# Mutating an antibody Fv against the thioesterase PaaI

Our target was the acyl-coenzyme A thioesterase PaaI from Pelotomaculum.

Target sequence: MPDMEKIKEKISTDPFASMLGVRFDELGEGYVKLSMQVRDDMLNFNGSMHGGVIFSFADIAFSAASNSHGTVAVALHADITYLKAVPPGSTLIATGVEKNRTRRTGLYSINIDDADGNHIAVFQGVVYRMDQPLF

Starting Fv, with its heavy chain (HC) and light chain (LC) each numbered sequentially: VH: EVQLQQSGPELVKPGASVKISCKASGYTFTNYAMNWVKQSHGKNLEWIGLIYVKWDITRYNQKFKGKATLTVDKSSRTAYMELLSLTSEDSAVYYCARVDYAKRASDVWGAGTTVTVSS VL: DIQMTQTTSSLSASLGDRVTISCRASQDVGNYLHWYQQKPDGTVNLLIFYASNLHSGVPSRFSGSGSGTDYSLTISNLEQEDIATYFCQQTKDDPYTFGGGTKLEIK

In silico complex, binder last:
Amino acid sequence: MPDMEKIKEKISTDPFASMLGVRFDELGEGYVKLSMQVRDDMLNFNGSMHGGVIFSFADIAFSAASNSHGTVAVALHADITYLKAVPPGSTLIATGVEKNRTRRTGLYSINIDDADGNHIAVFQGVVYRMDQPLF
Amino acid sequence: EVQLQQSGPELVKPGASVKISCKASGYTFTNYAMNWVKQSHGKNLEWIGLIYVKWDITRYNQKFKGKATLTVDKSSRTAYMELLSLTSEDSAVYYCARVDYAKRASDVWGAGTTVTVSS
Amino acid sequence: DIQMTQTTSSLSASLGDRVTISCRASQDVGNYLHWYQQKPDGTVNLLIFYASNLHSGVPSRFSGSGSGTDYSLTISNLEQEDIATYFCQQTKDDPYTFGGGTKLEIK
Repeated sequence: MPDMEKIKEKISTDPFASMLGVRFDELGEGYVKLSMQVRDDMLNFNGSMHGGVIFSFADIAFSAASNSHGTVAVALHADITYLKAVPPGSTLIATGVEKNRTRRTGLYSINIDDADGNHIAVFQGVVYRMDQPLF
Repeated sequence: EVQLQQSGPELVKPGASVKISCKASGYTFTNYAMNWVKQSHGKNLEWIGLIYVKWDITRYNQKFKGKATLTVDKSSRTAYMELLSLTSEDSAVYYCARVDYAKRASDVWGAGTTVTVSS
Repeated sequence: DIQMTQTTSSLSASLGDRVTISCRASQDVGNYLHWYQQKPDGTVNLLIFYASNLHSGVPSRFSGSGSGTDYSLTISNLEQEDIATYFCQQTKDDPYTFGGGTKLEIK
């Protein structure tokens, strides 16, 4: 079995997550909880948080949860539904859970909420699981 | 035509407060943010803060926290800045300036409001 | 705080001249650099946003350039109406800061 601490270290040192200021609050097998602050440079031209940044945040959670078993998993499909616009200064929370896992596939659900409990977005993704260890 | 109409000159005593208005017209008020800028001695420009009109959320230059309070009235399309505990250092011209989110720049400025603090 | 420096506080030039006004930031401002014109009557106009983009309605004789910490505003073919003070501003980080201004006079 891969060392869970080594898996956590590799997943949580993602350079894209670092660029966005994502914190890895919880990480377990098929499960993740992330947080991120909404910066002024993340706003769209209408003054709301850019949907592309929300998608990226959800995708980082998806990648973390799907690779948490120590087997390389790559995205096949992802979709997002945006539920509520986000003002600058908000804190977003991503909660990712594994819904199903086979030898070759994994299904993940990521909920994005703000610190006040408002539902911001829902994300669903499917990975292809490779016969390769993460290490 | 896009306009920002600021309230008139204010002559106030030290220790008092003043509230400057900035009435917007010719555009959808909630689609833009509003900057407030201080100009001292007719030259130096200082950013006081910004209010996101849609969200009624403010960001302040730390230097002006406790000195300035930014608010908006969406129904009257008016932005306000209140200055508290006035001293002679607060004597200046104060501008409101509309922020275009796409440009991150102030694309329309009011004519300025002169505040003079004297005993 | 990011310091914005315009080392030339005043500049005198002739009609038809080409002038360049410099602005230096104390750290990289990532293209979040804008230029404003303040007329003698106090009127303030946006000229350039994101270092080099001409604001709508601004004459093409105005241009901006630079990156990182060093930025310039160029005015070609100076006209009488260009008598003004020119300010750079960064909006990369709080607090947003302005340069000290460069006053342009036509001799």

Every structure you'll meet here, and every gain, loss or neutral effect, was computed rather than measured.

## Round 1: HC Tyr52→Lys

Variant HC Tyr52→Lys, assessed against the target, showed a large loss in predicted affinity. In the starting design, this CDR-H2 tyrosine rested against the target's Leu43 and Pro88. With lysine, the antibody could not be placed reliably. A flexible, charged chain was probably a poor substitute for a ring on that nonpolar patch.

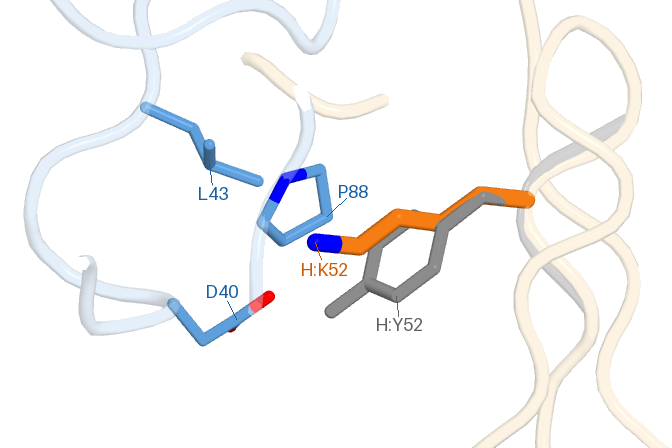
HC Tyr52→Lys is overlaid on the earlier pose, with the old side chain gray, the new one orange, and target Asp40, Leu43 and Pro88 blue. Dashes in these pictures mark polar contacts in a single prediction; a bond that most other predictions lack is treated as absent in the text.

## Round 2: HC Lys54→His/Trp55→Tyr

Modeling suggested that HC Lys54→His/Trp55→Tyr, versus the running best, greatly loosened binding. HC Lys54 had hydrogen-bonded to the target's Ser48 and Asn46 backbone. HC Trp55 had bonded to the target's Gly47 backbone while covering Ser48 and Ala85 through Pro88. No dependable complex emerged. Perhaps the replacements lacked the reach, though we couldn't blame either alone.

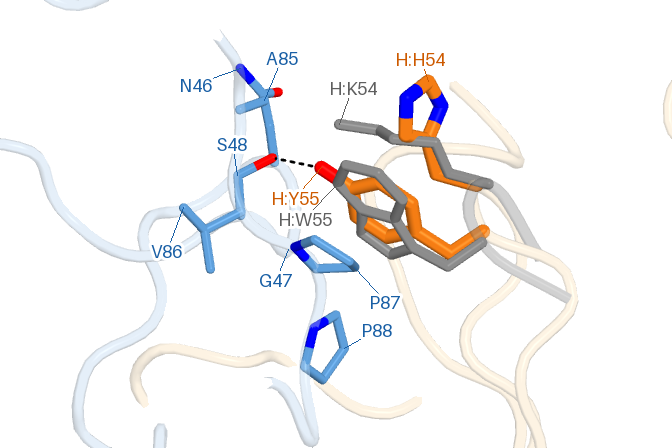
HC Lys54→His/Trp55→Tyr appears with target Asn46 to Ser48 and Ala85 to Pro88.

## Round 3: HC Ile57→Lys

In this model, HC Ile57→Lys appeared to leave the antibody about as good at binding as before. Lysine kept isoleucine's contact with target Pro87 and added a hydrogen bond to the Pro88 backbone. That bond may only have repaid the cost of taking water away from the charge. We stayed with the starting design.

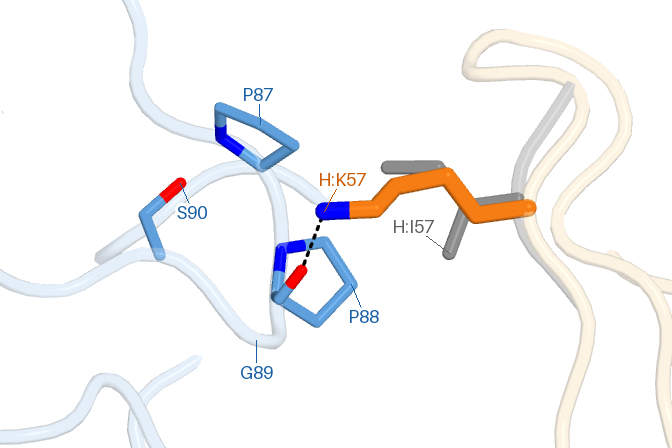
HC Ile57→Lys is shown beside target Pro87, Pro88, Gly89 and Ser90.

## Round 4: HC Tyr101→Ile

Variant HC Tyr101→Ile gave a steep drop in computed affinity. This CDR-H3 tyrosine had lain along the target loop of Phe45, Asn46 and Gly47, and without it the binding mode became uncertain. A short, branched side chain probably couldn't cover the loop as a flat ring did.

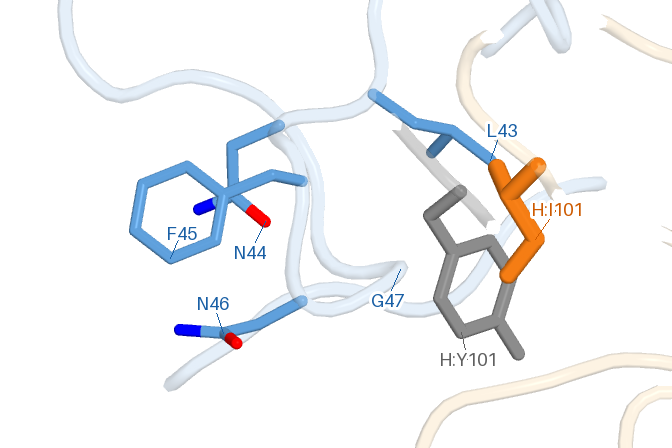
HC Tyr101→Ile is drawn with target Leu43 through Gly47.

## Round 5: HC Ile57→Thr/HC Tyr101→Phe/LC Tyr96→Phe

The calculation suggested that HC Ile57→Thr/HC Tyr101→Phe/LC Tyr96→Phe sharply weakened binding relative to the running best. These looked like mild mutations, yet they left no trustworthy arrangement to inspect. Both tyrosines lost their hydroxyls, including the one through which LC Tyr96 had bonded to target Asp40, and the side chain facing target Pro87 became smaller and more polar. Any of these could have mattered.

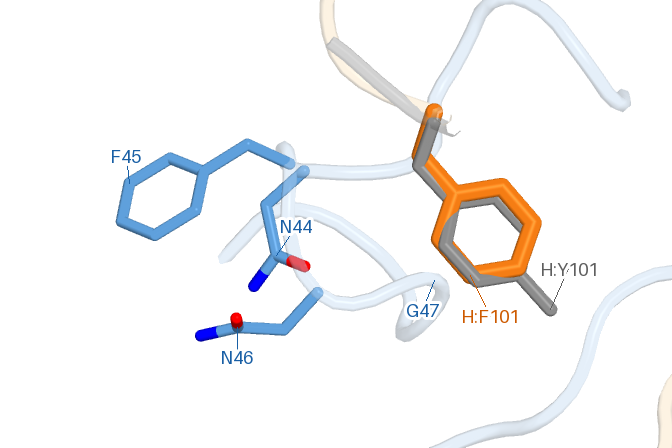
HC Tyr101→Phe is overlaid on the earlier pose beside target Asn44 through Gly47.

## Round 6: HC Arg104→Met/LC Tyr96→Lys

In this model, HC Arg104→Met/LC Tyr96→Lys appeared to make the antibody better at binding, and it became the running best. HC Arg104 had held target Asp40 through a salt bridge and a backbone hydrogen bond. Methionine instead settled against Asp40 and Asp41, both in a target helix.

Now notice where the positive charge went. In CDR-L3, LC Lys96 formed a salt bridge to target Asp40, replacing the tyrosine's hydrogen bond. LC Tyr32 also gained a hydrogen bond to target Asp41. The pair plausibly worked by preserving charge pairing while adding packing, although neither mutation was tested alone.

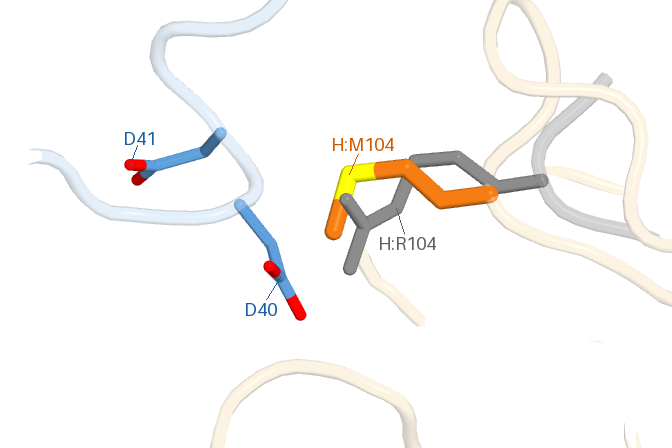
HC Arg104→Met is shown with target Asp40 and Asp41.

## Round 7: HC Tyr101→Arg

Variant HC Tyr101→Arg, built on that new design, suffered a large predicted loss in affinity. The tyrosine had by now been touching target Leu43 as well as Phase45 through Gly47. Arginine yielded no credible placement, which suggested that length and a flat, charged tip couldn't stand in for the aromatic ring.

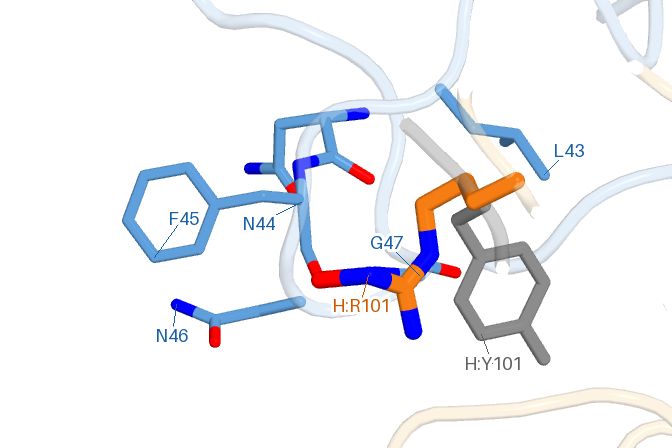
HC Tyr101→Arg appears beside target Leu43 through Gly47.

## Round 8: HC Met104→Ser/LC Tyr32→Leu/LC Asp93→Ser

The modeled complex suggested that HC Met104→Ser/LC Tyr32→Leu/LC Asp93→Ser loosened binding versus the running best. Serine lacked methionine's packing against target Asp40 and Asp41, and leucine in CDR-L1 lost the tyrosine's hold on Asp41. LC position 93 had no lasting contact either way. Uncovering the helix was the likely cost, but we couldn't divide it among the mutations.

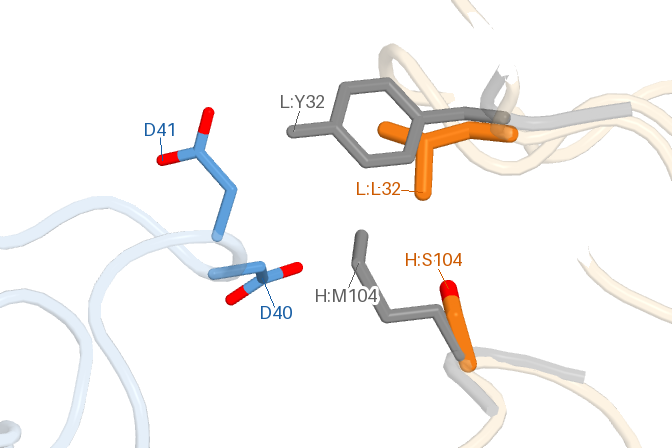
HC Met104→Ser/LC Tyr32→Leu is drawn with target Asp40 and Asp41.

## Round 9: LC Tyr32→Gly/Lys96→Phe

In this model, LC Tyr32→Gly/Lys96→Phe seemed to leave the antibody worse at binding. Glycine had no side chain to offer target Asp41, and phenylalanine only grazed Asp40, where lysine had made a salt bridge. Even the unchanged HC Met104 slipped off target Asp41. Together, these losses suggested that the acidic patch needed polar partners.

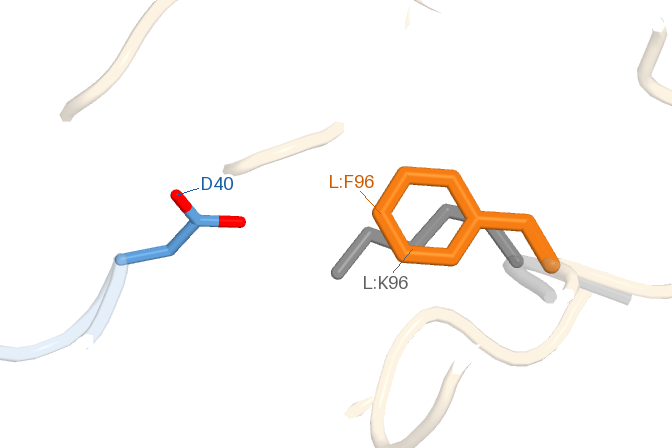
LC Lys96→Phe is shown beside target Asp40.

## Round 10: HC Tyr52→Arg/Ile57→Tyr/Arg59→His

Variant HC Tyr52→Arg/Ile57→Tyr/Arg59→His came out far lower in estimated affinity. In the running best, HC Tyr52 leaned on target Pro88 and hydrogen-bonded to Asp40, HC Ile57 met target Pro87, and HC Arg59 made a salt bridge with target Asp40. With all of them replaced and no reliable structure, we couldn't isolate a cause.

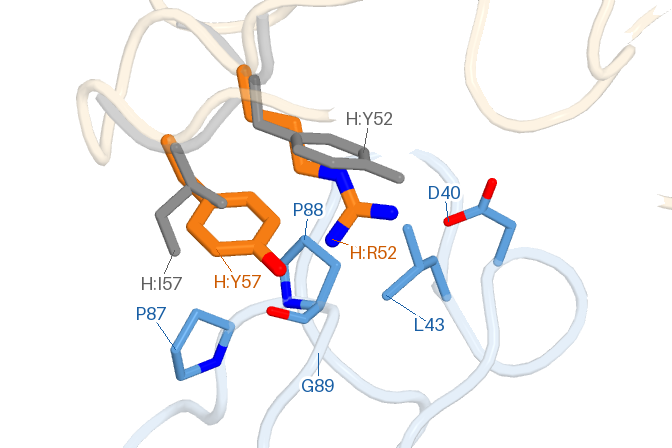
HC Tyr52→Arg/Ile57→Tyr is overlaid on the earlier pose with target Asp40, Leu43 and Pro87 to Gly89.

## Round 11: HC Tyr52→Lys/Ile57→Ala

Modeling suggested that HC Tyr52→Lys/Ile57→Ala made binding much looser than in the running best. The complex was again poorly defined. Both mutations removed nonpolar surface that had faced target Pro87 and Pro88. Lysine was a natural suspect after round 1, though alanine may have contributed.

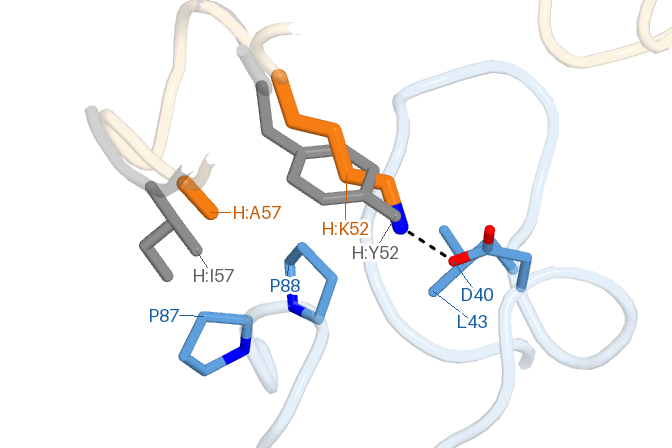
HC Tyr52→Lys/Ile57→Ala appears with target Asp40, Leu43, Pro87 and Pro88.

## Round 12: HC Tyr52→Phe

In this model, HC Tyr52→Phe appeared to improve binding, and we carried it forward. The ring stayed against target Pro88, while the hydrogen bond to Asp40 disappeared. So the contacts alone didn't explain the gain. Possibly, with HC Arg59 and LC Lys96 already serving that aspartate, burying the hydroxyl had cost more than its bond returned.

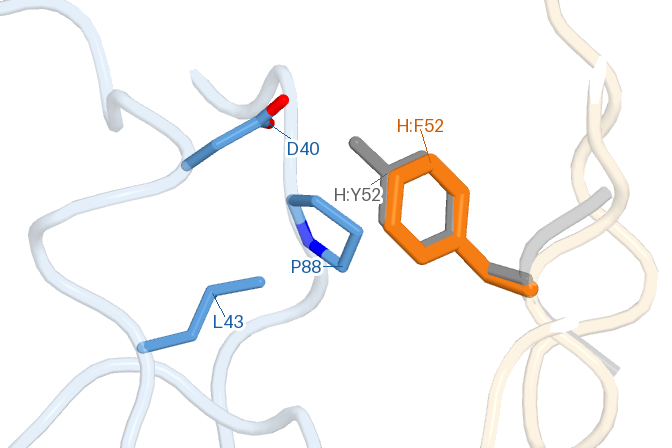
HC Tyr52→Phe is shown with target Asp40, Leu43 and Pro88.

## Round 13: HC Ile57→Leu/HC Val99→Ile/LC Asp94→Tyr

Variant HC Ile57→Leu/HC Val99→Ile/LC Asp94→Tyr showed a gain in predicted affinity and became the running best. LC Asp94 had put a negative charge near target Asp40, whereas tyrosine lay against that residue and hydrogen-bonded to it. At HC position 57, contact shifted from target Pro87 to Pro88. HC position 99 made no persistent contact before or after.

The neighbors adjusted too. HC Arg59 traded its salt bridge with target Asp40 for a hydrogen bond to the Pro88 backbone, and HC Trp55 let go of that proline. Relief of charge repulsion was an attractive explanation, but no variant tested it separately.

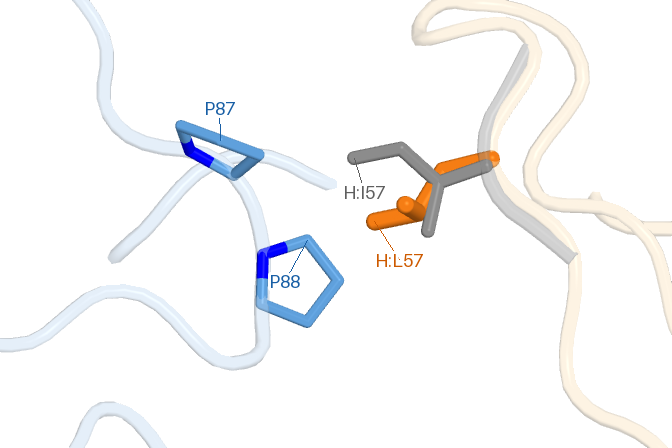
HC Ile57→Leu is drawn beside target Pro87 and Pro88.

## Round 14: HC Phe52→Leu/HC Trp55→Thr/LC Tyr94→Leu

The calculation suggested that HC Phe52→Leu/HC Trp55→Thr/LC Tyr94→Leu severely weakened binding versus the running best. On the target, the phenylalanine had engaged Pro88, the tryptophan Gly47, Ser48 and Ala85 through Pro87, and the tyrosine Asp40. No convincing complex remained. Losing so much aromatic surface, along with its hydrogen bonds, was presumably too much at once.

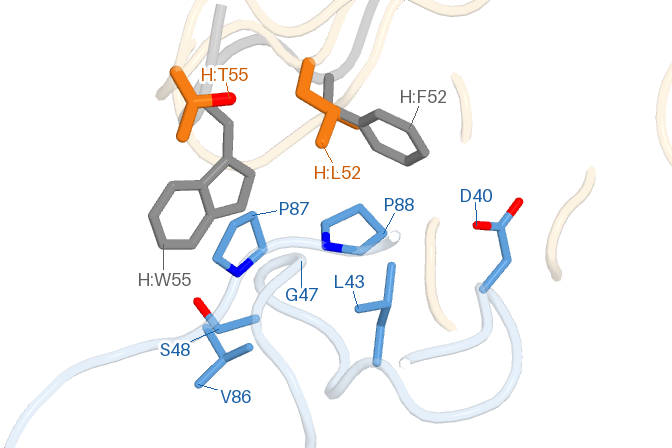
HC Phe52→Leu/Trp55→Thr is overlaid on the earlier pose with target Asp40, Leu43, Gly47, Ser48 and Val86 to Pro88.

## Round 15: HC Tyr101→Leu/HC Met104→Asn/LC Tyr32→Asn

In this model, HC Tyr101→Leu/HC Met104→Asn/LC Tyr32→Asn appeared to leave the antibody far worse at binding. Leucine merely brushed target Leu43, Asn44 and Gly47, on the loop that tyrosine had covered. Neither asparagine kept its predecessor's hold on the helix bearing target Asp40 and Asp41, probably for lack of reach. HC Phe52 picked up target Leu43, evidently too little to compensate.

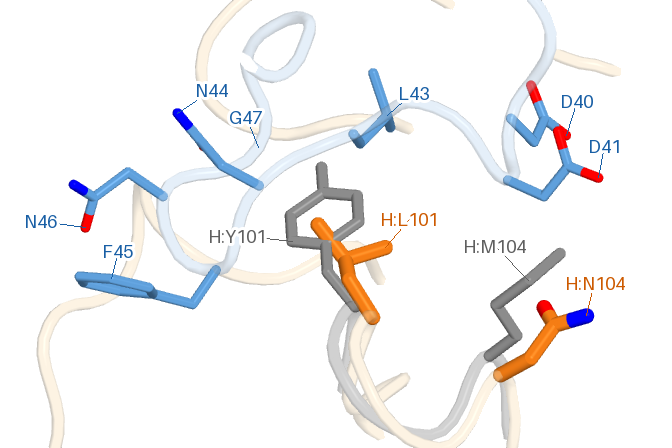
HC Tyr101→Leu/Met104→Asn appears with target Asp40, Asp41 and Leu43 through Gly47.

## The mutations carried forward

The overall best came from round 13 and carried HC Tyr52→Phe/Ile57→Leu/Val99→Ile/Arg104→Met with LC Asp94→Tyr/Tyr96→Lys. It was predicted to bind far better than the start, through a confidently modeled interface.

Final sequence: VH: EVQLQQSGPELVKPGASVKISCKASGYTFTNYAMNWVKQSHGKNLEWIGLIFVKWDLTRYNQKFKGKATLTVDKSSRTAYMELLSLTSEDSAVYYCARIDYAKMASDVWGAGTTVTVSS VL: DIQMTQTTSSLSASLGDRVTISCRASQDVGNYLHWYQQKPDGTVNLLIFYASNLHSGVPSRFSGSGSGTDYSLTISNLEQEDIATYFCQQTKDYPKTFGGGTKLEIK

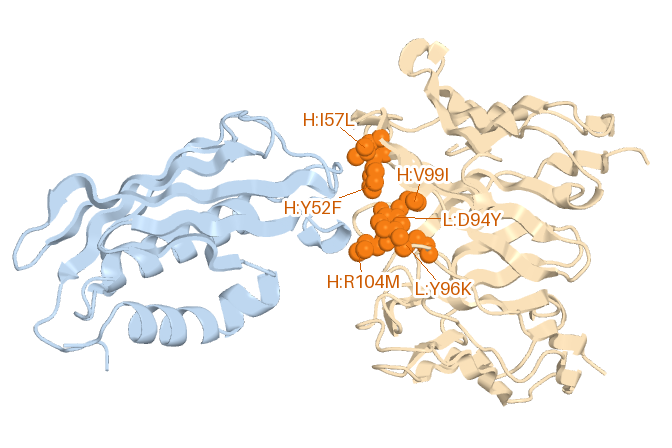
The whole final complex shows the target in pale blue, the binder in pale orange and the side chains that differ from the start as orange spheres.

So what did this target want? Over its loops, the predictions favored aromatic side chains: HC Tyr101 along target Leu43 and Phase45 through Gly47, HC Trp55 reaching from the target's Gly47 backbone to Pro87, and HC Phe52 on target Pro88. HC Leu57 and HC Asn31 added packing, while HC Lys54 and HC Arg59 donated hydrogen bonds to the target backbone.

Around target Asp40 and Asp41, the predictions favored a positive charge at LC position 96, hydrogen-bonding tyrosines at LC positions 32 and 94, and a long, nonpolar methionine at HC position 104. Much of that evidence came from combined mutations.

They disfavored designs with charged or aliphatic replacements for the rings at HC positions 52 and 101, smaller residues in place of HC Trp55, or shortened side chains facing the helix. More tentatively, they argued against leaving a negative charge beside target Asp40.